A binder for this site has to satisfy two kinds of chemistry at once. Small and apolar target residues lie beside charged and polar ones, and the loops expose backbone that can accept or donate hydrogen bonds. A side chain that suits one patch may therefore be a poor match for its neighbor a few ångströms away.

The target is a putative MobA-like protein from unclassified Pantoea, and the sequence shown may be one domain of it. Every structure and every change in binding described here is computed; none has been measured in a laboratory.

Target sequence: MTAATPGILILAAGKGTRYIASGGSGNKLLARLDDQTTTVIETVIAEAKLSGLPVALVTRPEYQAVQQHAAKAGVQLIVCDSRGSGETIAAGVAMTGMWSGWIIALGDMPWIAAEHYQQVWRALEQGAPQVRLTHDGKPGHPVGFSHAFADALRQLRGDEGARSLLHPKLLLSLLADARVQRDIDSL

On the target, Ala3, Ala4, Pro6, Leu124, Gly127, Pro129, Ala148, Phe149 and Leu170 provide mostly apolar surface. Among them sit Ser100, Glu125, Ser146, His147, His167 and Lys169. The binder is a minibinder of 63 residues that meets this surface with two helices.

Starting design: MSEEELEEKEDKLMKLLKSLYAAAYRAARKGIISREAGLRIMKKLIEFMLELDESRKERRRKR

The two are predicted to dock like this:
């Protein structure tokens, strides 16, 4: 049996509480960027696919438009009535057990490019247990985990995010650029 | 052995553990060992790395 590759797990089950509180309306993942005809989530999916890695997306049962975008793009769709990011990650990992690792991507960060996913992928492939992109001395996204963390990822609960699993001695931090820290809530 | 020499040996051991982790990952990927065996080895190496780090932290707290 040969080892599989890491895959990109797109988290798209958030309810957008910060987006609504900042004056946004509707599902922020369906908002359109500036002069673009595509939605935020379509952009995220497209960049993930351009990386050449397997892609899965976790979203809510009521987010039918997000589900349709995932299906149209041919990415693995995982539907979960999650109550927080921990449960979203856990559901995604449980359904992608054949992957050799997980690159955790946030559905509200459309500026993450295929090259960022590839940077994390190469570090995982070289045997780094955990990988994070950084800019200006501060943490960014995406974050990658080898399959050795599958059980820990599946056990995340509530709003406990993937960063809770990071250990400084296991973590490889890689320099990137400002795009790795930008989400649509920081408009 | 001085505290500085001990910490240097711990750093060398940590580098060795990371190197063995990467080797196990590659061996499983190439099919030299099974995926299951590779995962078991990688998990044990992570345990050692975390135990080494905790032991060093406990010693530093005593100072």
């Amino acid at each position: 049996m040969t080892a599989a590759t890491p895959g990109i797990l797109i988290l798209a089950a958030g309810k957008g509480t910060r987006y609504i509180a900042s004056g946004g309306s509707g599902n922020k993942l369906l908002a359109r960027l500036d002069d673009q005809t595509t939605t935020v989530i379509e952009t995220v999916i497209a960049e993930a696919k351009l990386s050449g890695l397997p892609v899965a997306l976790v979203t809510r049962p009521e987010y039918q438009a997000v589900q349709q975008h995932a299906a149209k793009a041919g990415v693995q769709l995982i539907v979960c009535d999650s109550r927080g990011s921990g449960e979203t990650i856990a559901a995604g990992v449980a359904m992608t057990g054949m992957w050799s690792g997980w690159i955790i991507a946030l559905g509200d960060m459309p500026w993450i490019a295929a090259e960022h996913y590839q940077q994390v992928w190469r570090a995982l492939e070289q045997g780094a247990p955990q990988v994070r992109l950084t800019h200006d001395g501060k943490p960014g996204h995406p974050v990658g985990f080898s399959h050795a963390f599958a059980d820990a990822l599946r056990q995340l609960r509530g709003d406990e995010g993937a960063r809770s699993l990071l250990h400084p001695k296991l973590l490889l931090s890689l320099l990137a650029d400002a795009r790795v820290q930008r989400d649509i809530d920081s408009l | 052995m001085s505290e500085e020499e001990l910490e240097e040996k711990e750093d060398k051991l940590m580098k060795l553990l990371k190197s063995l982790y990467a080797a196990a990952y590659r061996a499983a990927r190439k099919g030299i060992i099974s995926r299951e065996a590779g995962l078991r080895i990688m998990k044990k190496l992570i345990e050692f790395m975390l135990e080494l780090d905790e032991s060093r932290k406990e010693r530093r707290r005593k100072r």

Each design below is compared with the best design so far, which at first is the starting design.

## Design 1: Arg35 to Glu

Arg35, at the start of the binder's second helix, becomes Glu. The substitution is predicted to be neutral, and the starting design stays the reference. In the model, Arg35 hydrogen-bonds to the backbone of target residues Gly97, Met98 and Trp99 and to His147, and it lies against Met98 and His147. Glu35 keeps no lasting contact with the target. The arginine's many contacts therefore seem to add little to predicted binding here.

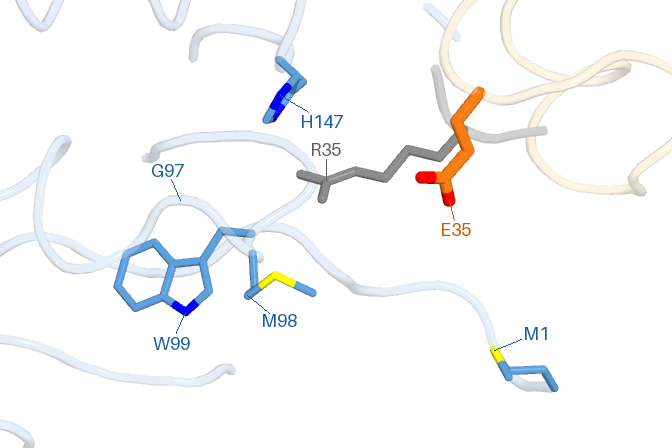
Arg35 to Glu, with the old side chain in gray, the new one in orange and target residues, including Met98 and His147, in blue. Each close-up shows one of several predicted models, with close polar atoms joined by dashes; the text counts only contacts that most of the models share.

## Design 2: Tyr21 to Phe, Tyr25 to Glu, Asp53 to Glu

Two substitutions fall on helix 1 and one on helix 2. Together they are predicted to be strongly deleterious, so the starting design is kept. Tyr21 packs against target Gly127 and Pro129 and hydrogen-bonds to Ser146; Tyr25 covers Leu124, Glu125 and Gly127; Asp53 lies against Lys169. The new side chains have no reliable modelled position. Glu25 would bring negative charge toward the target's Glu125, a likely source of repulsion, but the three changes cannot be separated.

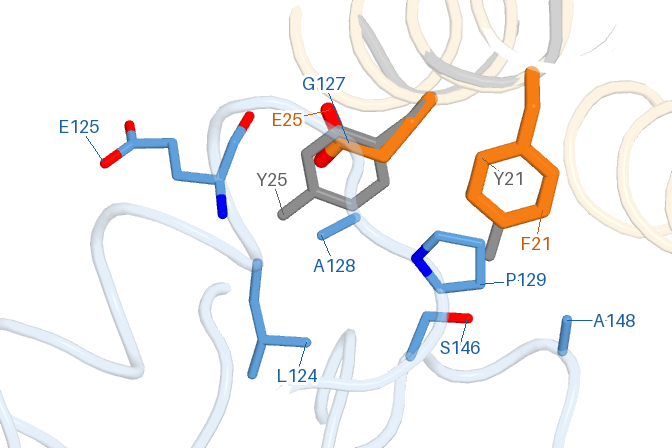
Tyr21 to Phe and Tyr25 to Glu, laid onto the earlier design's pose, near target residues Glu125, Gly127, Pro129 and Ser146.

## Design 3: Glu10 to Val

Near the beginning of helix 1, Glu10 is replaced by Val. This is a poorer predicted binder than the starting design, which remains the best design so far. Glu10 has no lasting contact with the target, and the model does not place Val10 dependably. The contacts do not explain the loss.

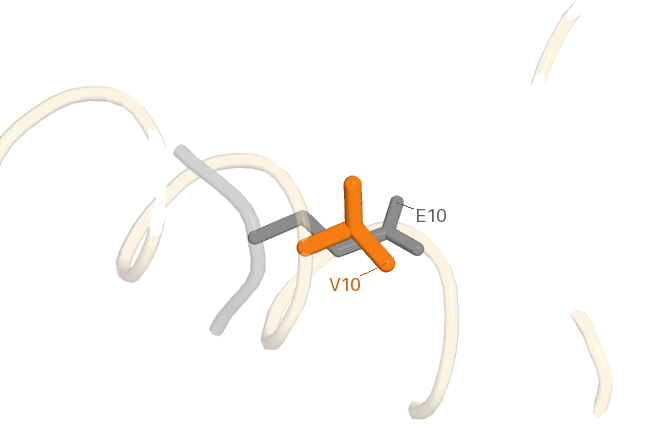
Glu10 to Val, with no target residue close enough to be drawn.

## Design 4: Lys43 to Tyr

Lys43, in the middle of helix 2, becomes Tyr. The change is predicted to be tolerated, with no real gain or loss, and is not carried forward. Lys43 packs against target Ala148 and forms a salt bridge with Asp151. Tyr43 only grazes Ala148 and gives up the salt bridge. That ion pair is apparently not essential to predicted binding.

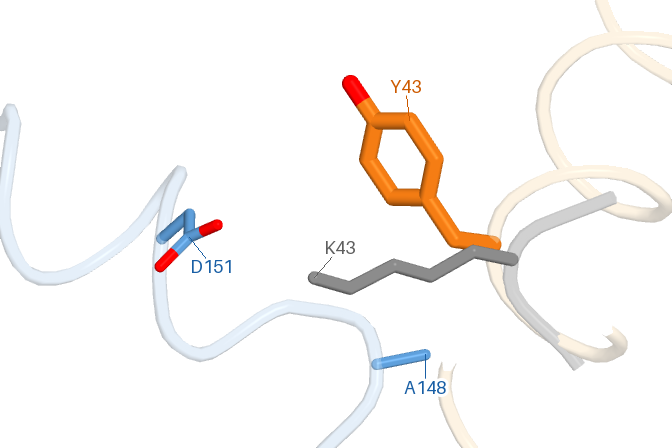
Lys43 to Tyr, near target residues Ala148 and Asp151.

## Design 5: Lys43 to Leu

The same position now receives Leu. The design is predicted to bind much more tightly than the starting design and becomes the best design so far. Leu43 packs against target Ala148, as Lys43 did, but without the salt bridge to Asp151. Arg35 also loses its hydrogen bond to His147 while keeping those to the backbone. A compact, wholly apolar side chain probably suits Ala148 better than a charged lysine or a bulkier tyrosine with its polar hydroxyl.

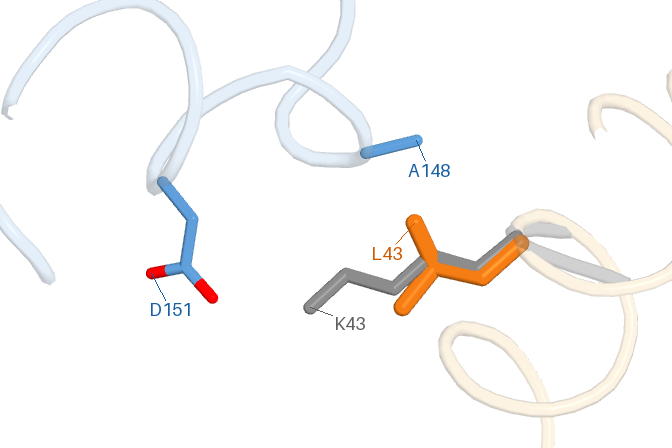
Lys43 to Leu, near target residues Ala148 and Asp151.

## Design 6: Tyr21 to Leu, Arg35 to Glu, Leu43 to Gln

These three substitutions are made on the design carrying Leu43. They are predicted to impair binding severely, and Leu43 is retained. Before the change, Tyr21 contacts target Gly127, Pro129 and Ser146, Arg35 reaches the backbone of Gly97 to Trp99, and Leu43 packs on Ala148. None of the replacements is placed with confidence. Glu35 was tolerated alone in the starting design, so suspicion leans toward positions 21 and 43, where an aromatic ring and an apolar side chain are lost, though nothing here isolates either.

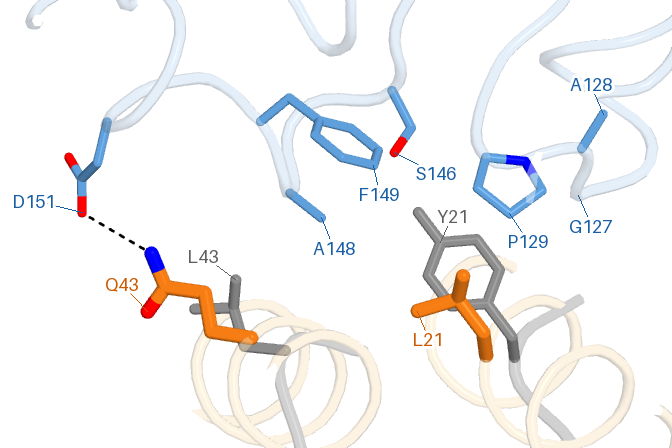
Tyr21 to Leu and Leu43 to Gln, near target residues Gly127, Pro129, Ser146 and Ala148.

## Design 7: Arg35 to Met, Leu39 to Val

Both positions lie on helix 2, one turn apart. The pair is predicted to be highly damaging relative to the best design so far, which is unchanged. Arg35 hydrogen-bonds to the backbone of target Gly97, Met98 and Trp99, while Leu39 packs against His147 and Ala148. The model gives no trustworthy position for Met35 or Val39. Valine is smaller than leucine and may fill less of the space by His147 and Ala148, but the two effects remain entangled.

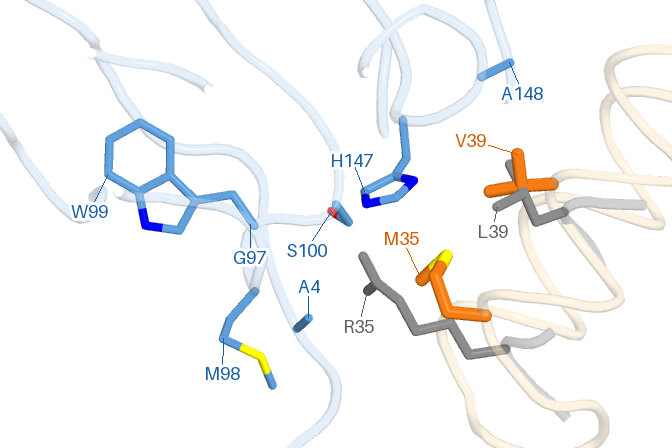
Arg35 to Met and Leu39 to Val, near target residues Met98, Trp99, His147 and Ala148.

## Design 8: Arg35 to Gln, Leu50 to Phe

Here Arg35 changes again, together with Leu50 farther along helix 2. The result is a far poorer predicted binder, and the best design so far stands. Leu50 packs against target His167 and Leu170, and Arg35 makes the backbone hydrogen bonds already described. Neither new side chain has a dependable placement. Phenylalanine may be too large for the space leucine occupies, although the contribution of Gln35 cannot be excluded.

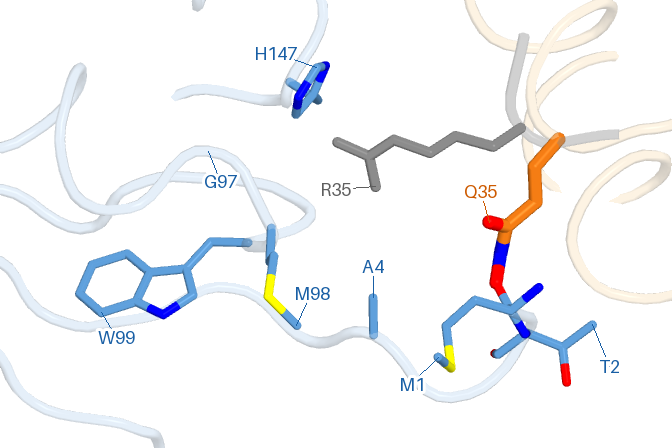
Arg35 to Gln, near target residues Gly97, Met98, Trp99 and His147.

## Design 9: Met49 to Ile

A single substitution on helix 2 turns Met49 into Ile. It is predicted to bind much more weakly than the best design so far and is not kept. Met49 packs against target Leu170; the position of Ile49 is uncertain. Both side chains are apolar, so the contacts offer no clear reason for so large a loss.

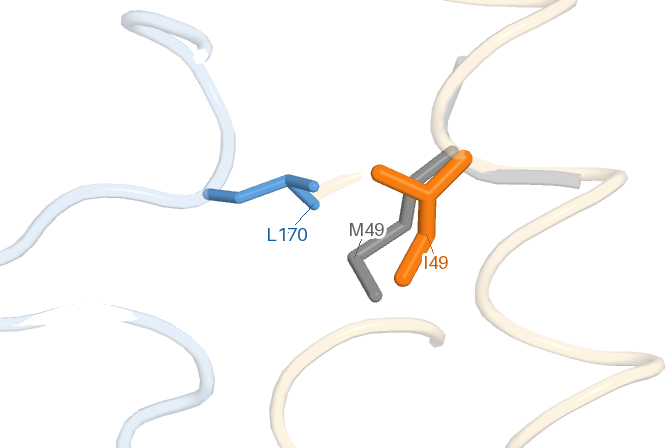
Met49 to Ile, laid onto the earlier design's pose, near target residue Leu170.

## Design 10: Tyr21 to Phe, Arg35 to Lys, Arg56 to Gln

This set spans both helices and starts from the design with Leu43. It is predicted to be advantageous, and all three substitutions are carried forward. Phe21 gives up the hydrogen bond to target Ser146 but packs against Gly127, Pro129, Ser146 and Ala148. Lys35 has no lasting contact. Arg56 sat close to the target's Lys169, whereas Gln56 only skims it. Removing that clash of like charges may help, but the gain belongs to the set, not to any one member.

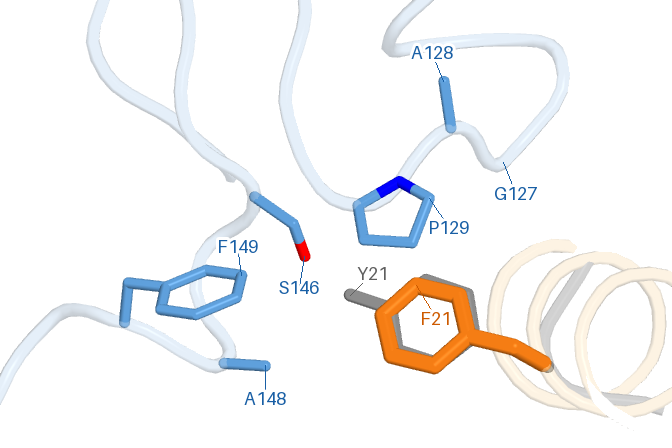
Tyr21 to Phe, near target residues Gly127, Pro129, Ser146 and Ala148.

## Design 11: Ala22 to Ser, Arg26 to Lys, Leu39 to Asn

Two helix 1 positions and one helix 2 position change together. The combination is predicted to be severely deleterious, leaving the best design so far in place. Ala22 packs on target Gly127, Arg26 hydrogen-bonds to the backbone of Gln126, and Leu39 packs on Ala148. The replacements cannot be located reliably. Polar asparagine is an unlikely match for apolar Ala148, but the other two changes may matter as much.

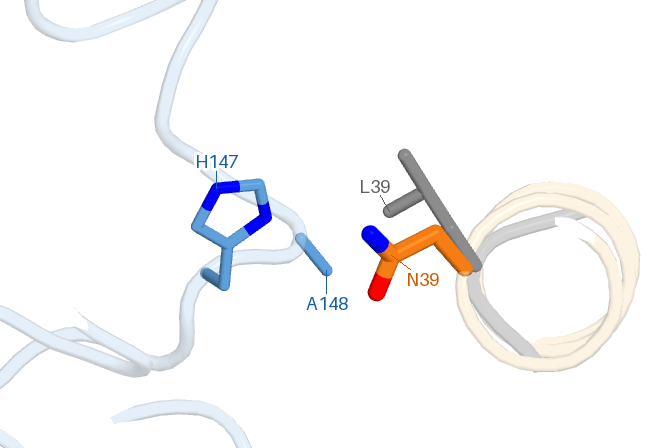
Leu39 to Asn, laid onto the earlier design's pose, near target residues His147 and Ala148.

## Design 12: Lys18 to Tyr, Phe21 to Pro

Both substitutions lie within helix 1. Compared with the best design so far, this one is predicted to bind far more weakly, and it is set aside. Lys18 hydrogen-bonds to the backbone of target Lys169, and Phe21 packs on Gly127, Pro129, Ser146 and Ala148. Neither new residue is modelled with confidence. Proline inside a helix tends to disrupt it, which may account for much of the loss, though Tyr18 is not tested separately.

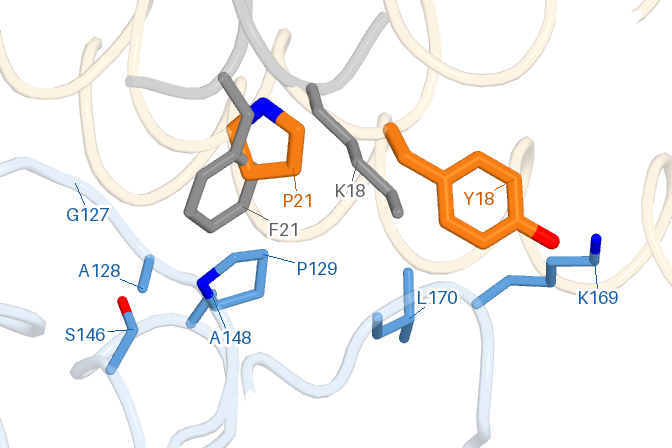
Lys18 to Tyr and Phe21 to Pro, laid onto the earlier design's pose, near target residues Gly127, Pro129, Ala148 and Lys169.

## Design 13: Lys12 to Arg

On helix 1, Lys12 is exchanged for Arg. The substitution is predicted to be neutral and is not adopted. Neither residue keeps a lasting contact with the target, and the positive charge is preserved, so little change is unsurprising.

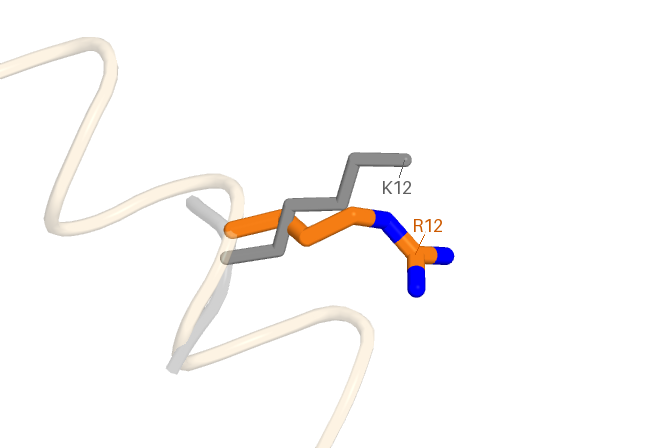
Lys12 to Arg, with no target residue close enough to be drawn.

## Design 14: Tyr25 to Asp, Arg26 to Glu, Leu39 to Lys

Three interface positions change at once. Binding is predicted to be greatly impaired, and the best design so far is untouched. Tyr25 hydrogen-bonds to target Ser100 and Glu125 and packs on Leu124, Glu125 and Gly127; Asp25 only brushes Leu124 and Gly127. Glu26 loses Arg26's bond to the Gln126 backbone. Lys39 trades packing on Ala148 for contact with His147 and a salt bridge to Asp151, but comes near Arg154, which has the same charge. Binder residues Arg29 and Lys35 gain contacts that evidently do not compensate. Losing the broad aromatic surface of Tyr25 is one plausible cause among several.

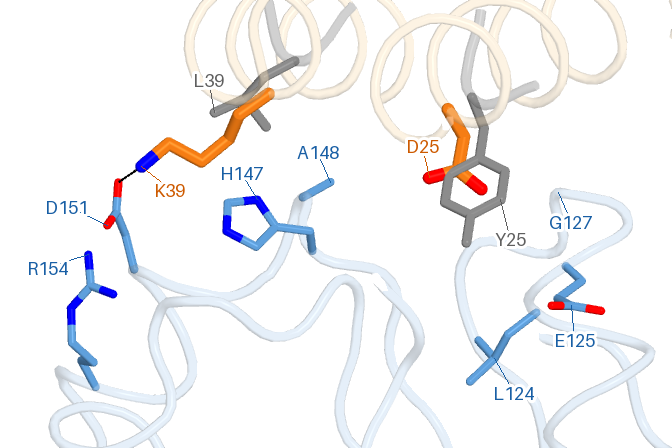
Tyr25 to Asp and Leu39 to Lys, near target residues Glu125, Gly127, Ala148, Asp151 and Arg154.

## Design 15: Met14 to Ile, Met49 to Ile

One methionine on each helix becomes isoleucine. The pair is predicted to improve binding and is carried forward. Ile14 still packs against target Lys169, and Ile49 still packs against Leu170, so the listed contacts do not explain the gain. Ile49 alone was strongly damaging in an earlier design. Its partner Ile14, or the substitutions accepted since then, may make the difference.

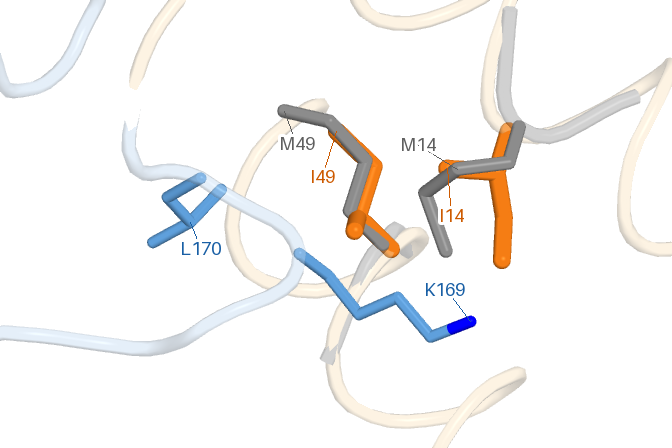
Met14 to Ile and Met49 to Ile, near target residues Lys169 and Leu170.

## Design 16: Arg29 to Lys, Leu45 to Ala, Lys57 to Glu

One substitution is on helix 1 and two are on helix 2. Together they make a better predicted binder, which becomes the best design so far. Lys29 keeps Arg29's salt bridge with target Glu125, packs against it, and adds a hydrogen bond to the backbone of Ala4. Tyr25 now also packs on Ser100. Position 45 has no lasting contact before or after, and Lys57's faint touch on His167 disappears. The added contacts of Lys29 may contribute, but the three changes are not separated.

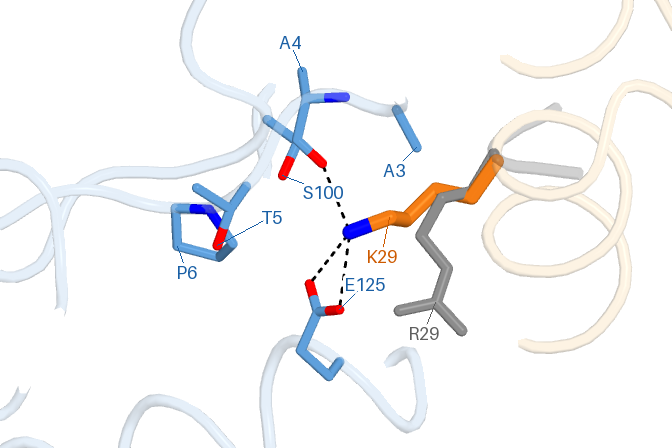
Arg29 to Lys, near target residues Ala4, Ser100 and Glu125.

## Design 17: Tyr25 to Asp, Lys35 to Ala, Ile49 to Arg

These substitutions again span both helices. They are predicted to be very damaging, and the best design so far is retained. Tyr25 hydrogen-bonds to target Ser100 and Glu125 and packs on both, as well as on Leu124, Gly127 and His147. Lys35 has no lasting contact, and Ile49 packs on Leu170. All three new side chains lack a trustworthy position. Placing charged arginine against apolar Leu170 is probably unfavorable, but Asp25 could be equally responsible.

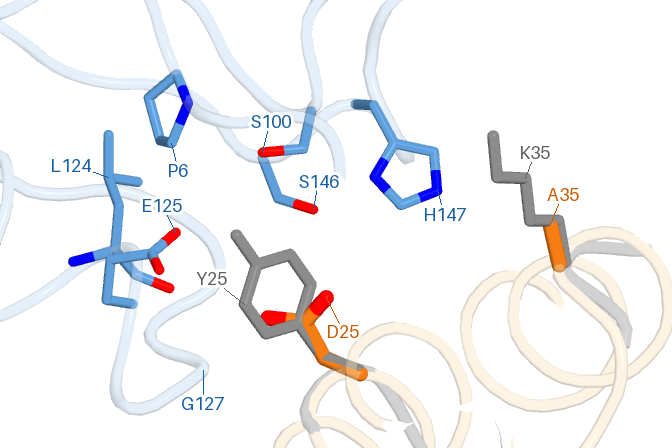
Tyr25 to Asp and Lys35 to Ala, laid onto the earlier design's pose, near target residues Ser100, Glu125, Gly127 and His147.

## Design 18: Ile46 to Phe, Ile49 to Phe

Two isoleucines on helix 2 become phenylalanine. The design is predicted to bind more weakly than the best design so far and is not kept. Ile46 packs on target Phe149 and Leu170, and Ile49 on Leu170. In the new model the binder sits differently, and neither phenylalanine has a lasting contact. The extra bulk may not fit the original arrangement, though the pair does not show which position matters more.

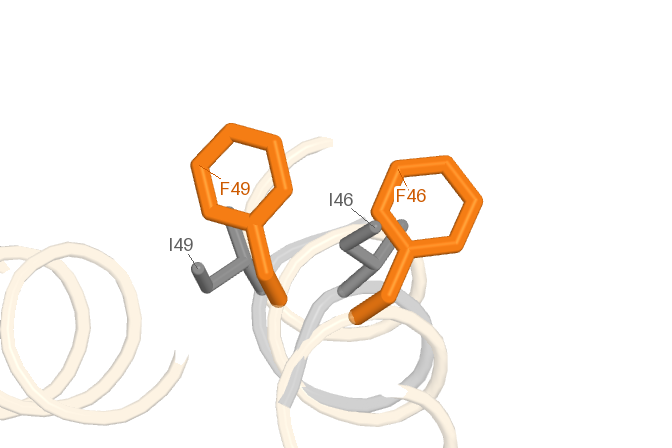
Ile46 to Phe and Ile49 to Phe, with the old binder laid onto the new pose and no target residue close enough to be drawn.

## The best design overall

The best design overall is Design 16. Relative to the starting design it carries Ile14, Phe21, Lys29, Lys35, Leu43, Ala45, Ile49, Gln56 and Glu57, and it is predicted to bind far more tightly.

Final design: MSEEELEEKEDKLIKLLKSLFAAAYRAAKKGIISKEAGLRIMLKAIEFILELDESQEERRRKR

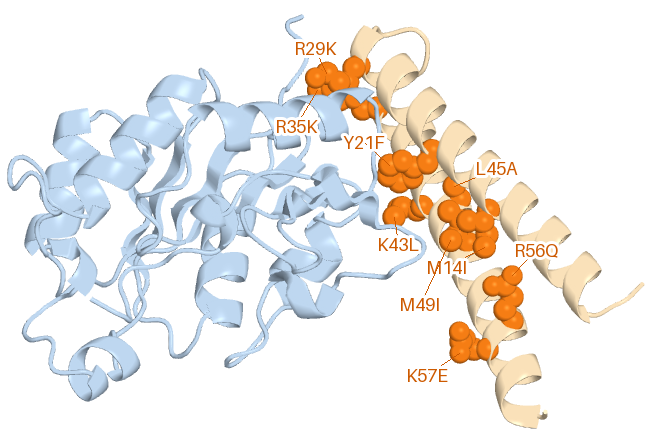
The whole final complex, with the target in pale blue, the binder in pale orange and the side chains that differ from the starting design as orange spheres.

## What this target wants from a binder

The predictions favor an apolar strip along helix 2. The clearest lesson is at position 43, where leucine against target Ala148 surpasses both lysine and tyrosine in single substitutions. Leu39, Ile46, Ile49 and Leu50 extend the strip across His147, Ala148, Phe149, His167 and Leu170. Polar, charged or resized replacements there appear in losing designs, mostly in combinations, so their separate costs are uncertain. Position 49 also depends on context: isoleucine fails alone but succeeds later alongside Ile14.

On helix 1, the predictions favor an aromatic side chain at 21, over Gly127, Pro129 and Ala148, and tyrosine at 25, which combines packing with hydrogen bonds to Ser100 and Glu125. Acidic residues at 25 are best avoided near Glu125, although they were tried only in combinations. A positive charge at 29 suits Glu125, while Lys18 and Arg26 reach the target's backbone. Near Lys169, the final model places Asp11 and Asp53, and a positive charge at 56 looks unhelpful.

Position 35 is more permissive: glutamate is neutral alone in the starting design, and the final lysine makes no lasting contact. Distance from the target does not guarantee freedom, however. Arginine is tolerated at 12, yet valine at 10 is predicted to be harmful for reasons the contacts do not reveal.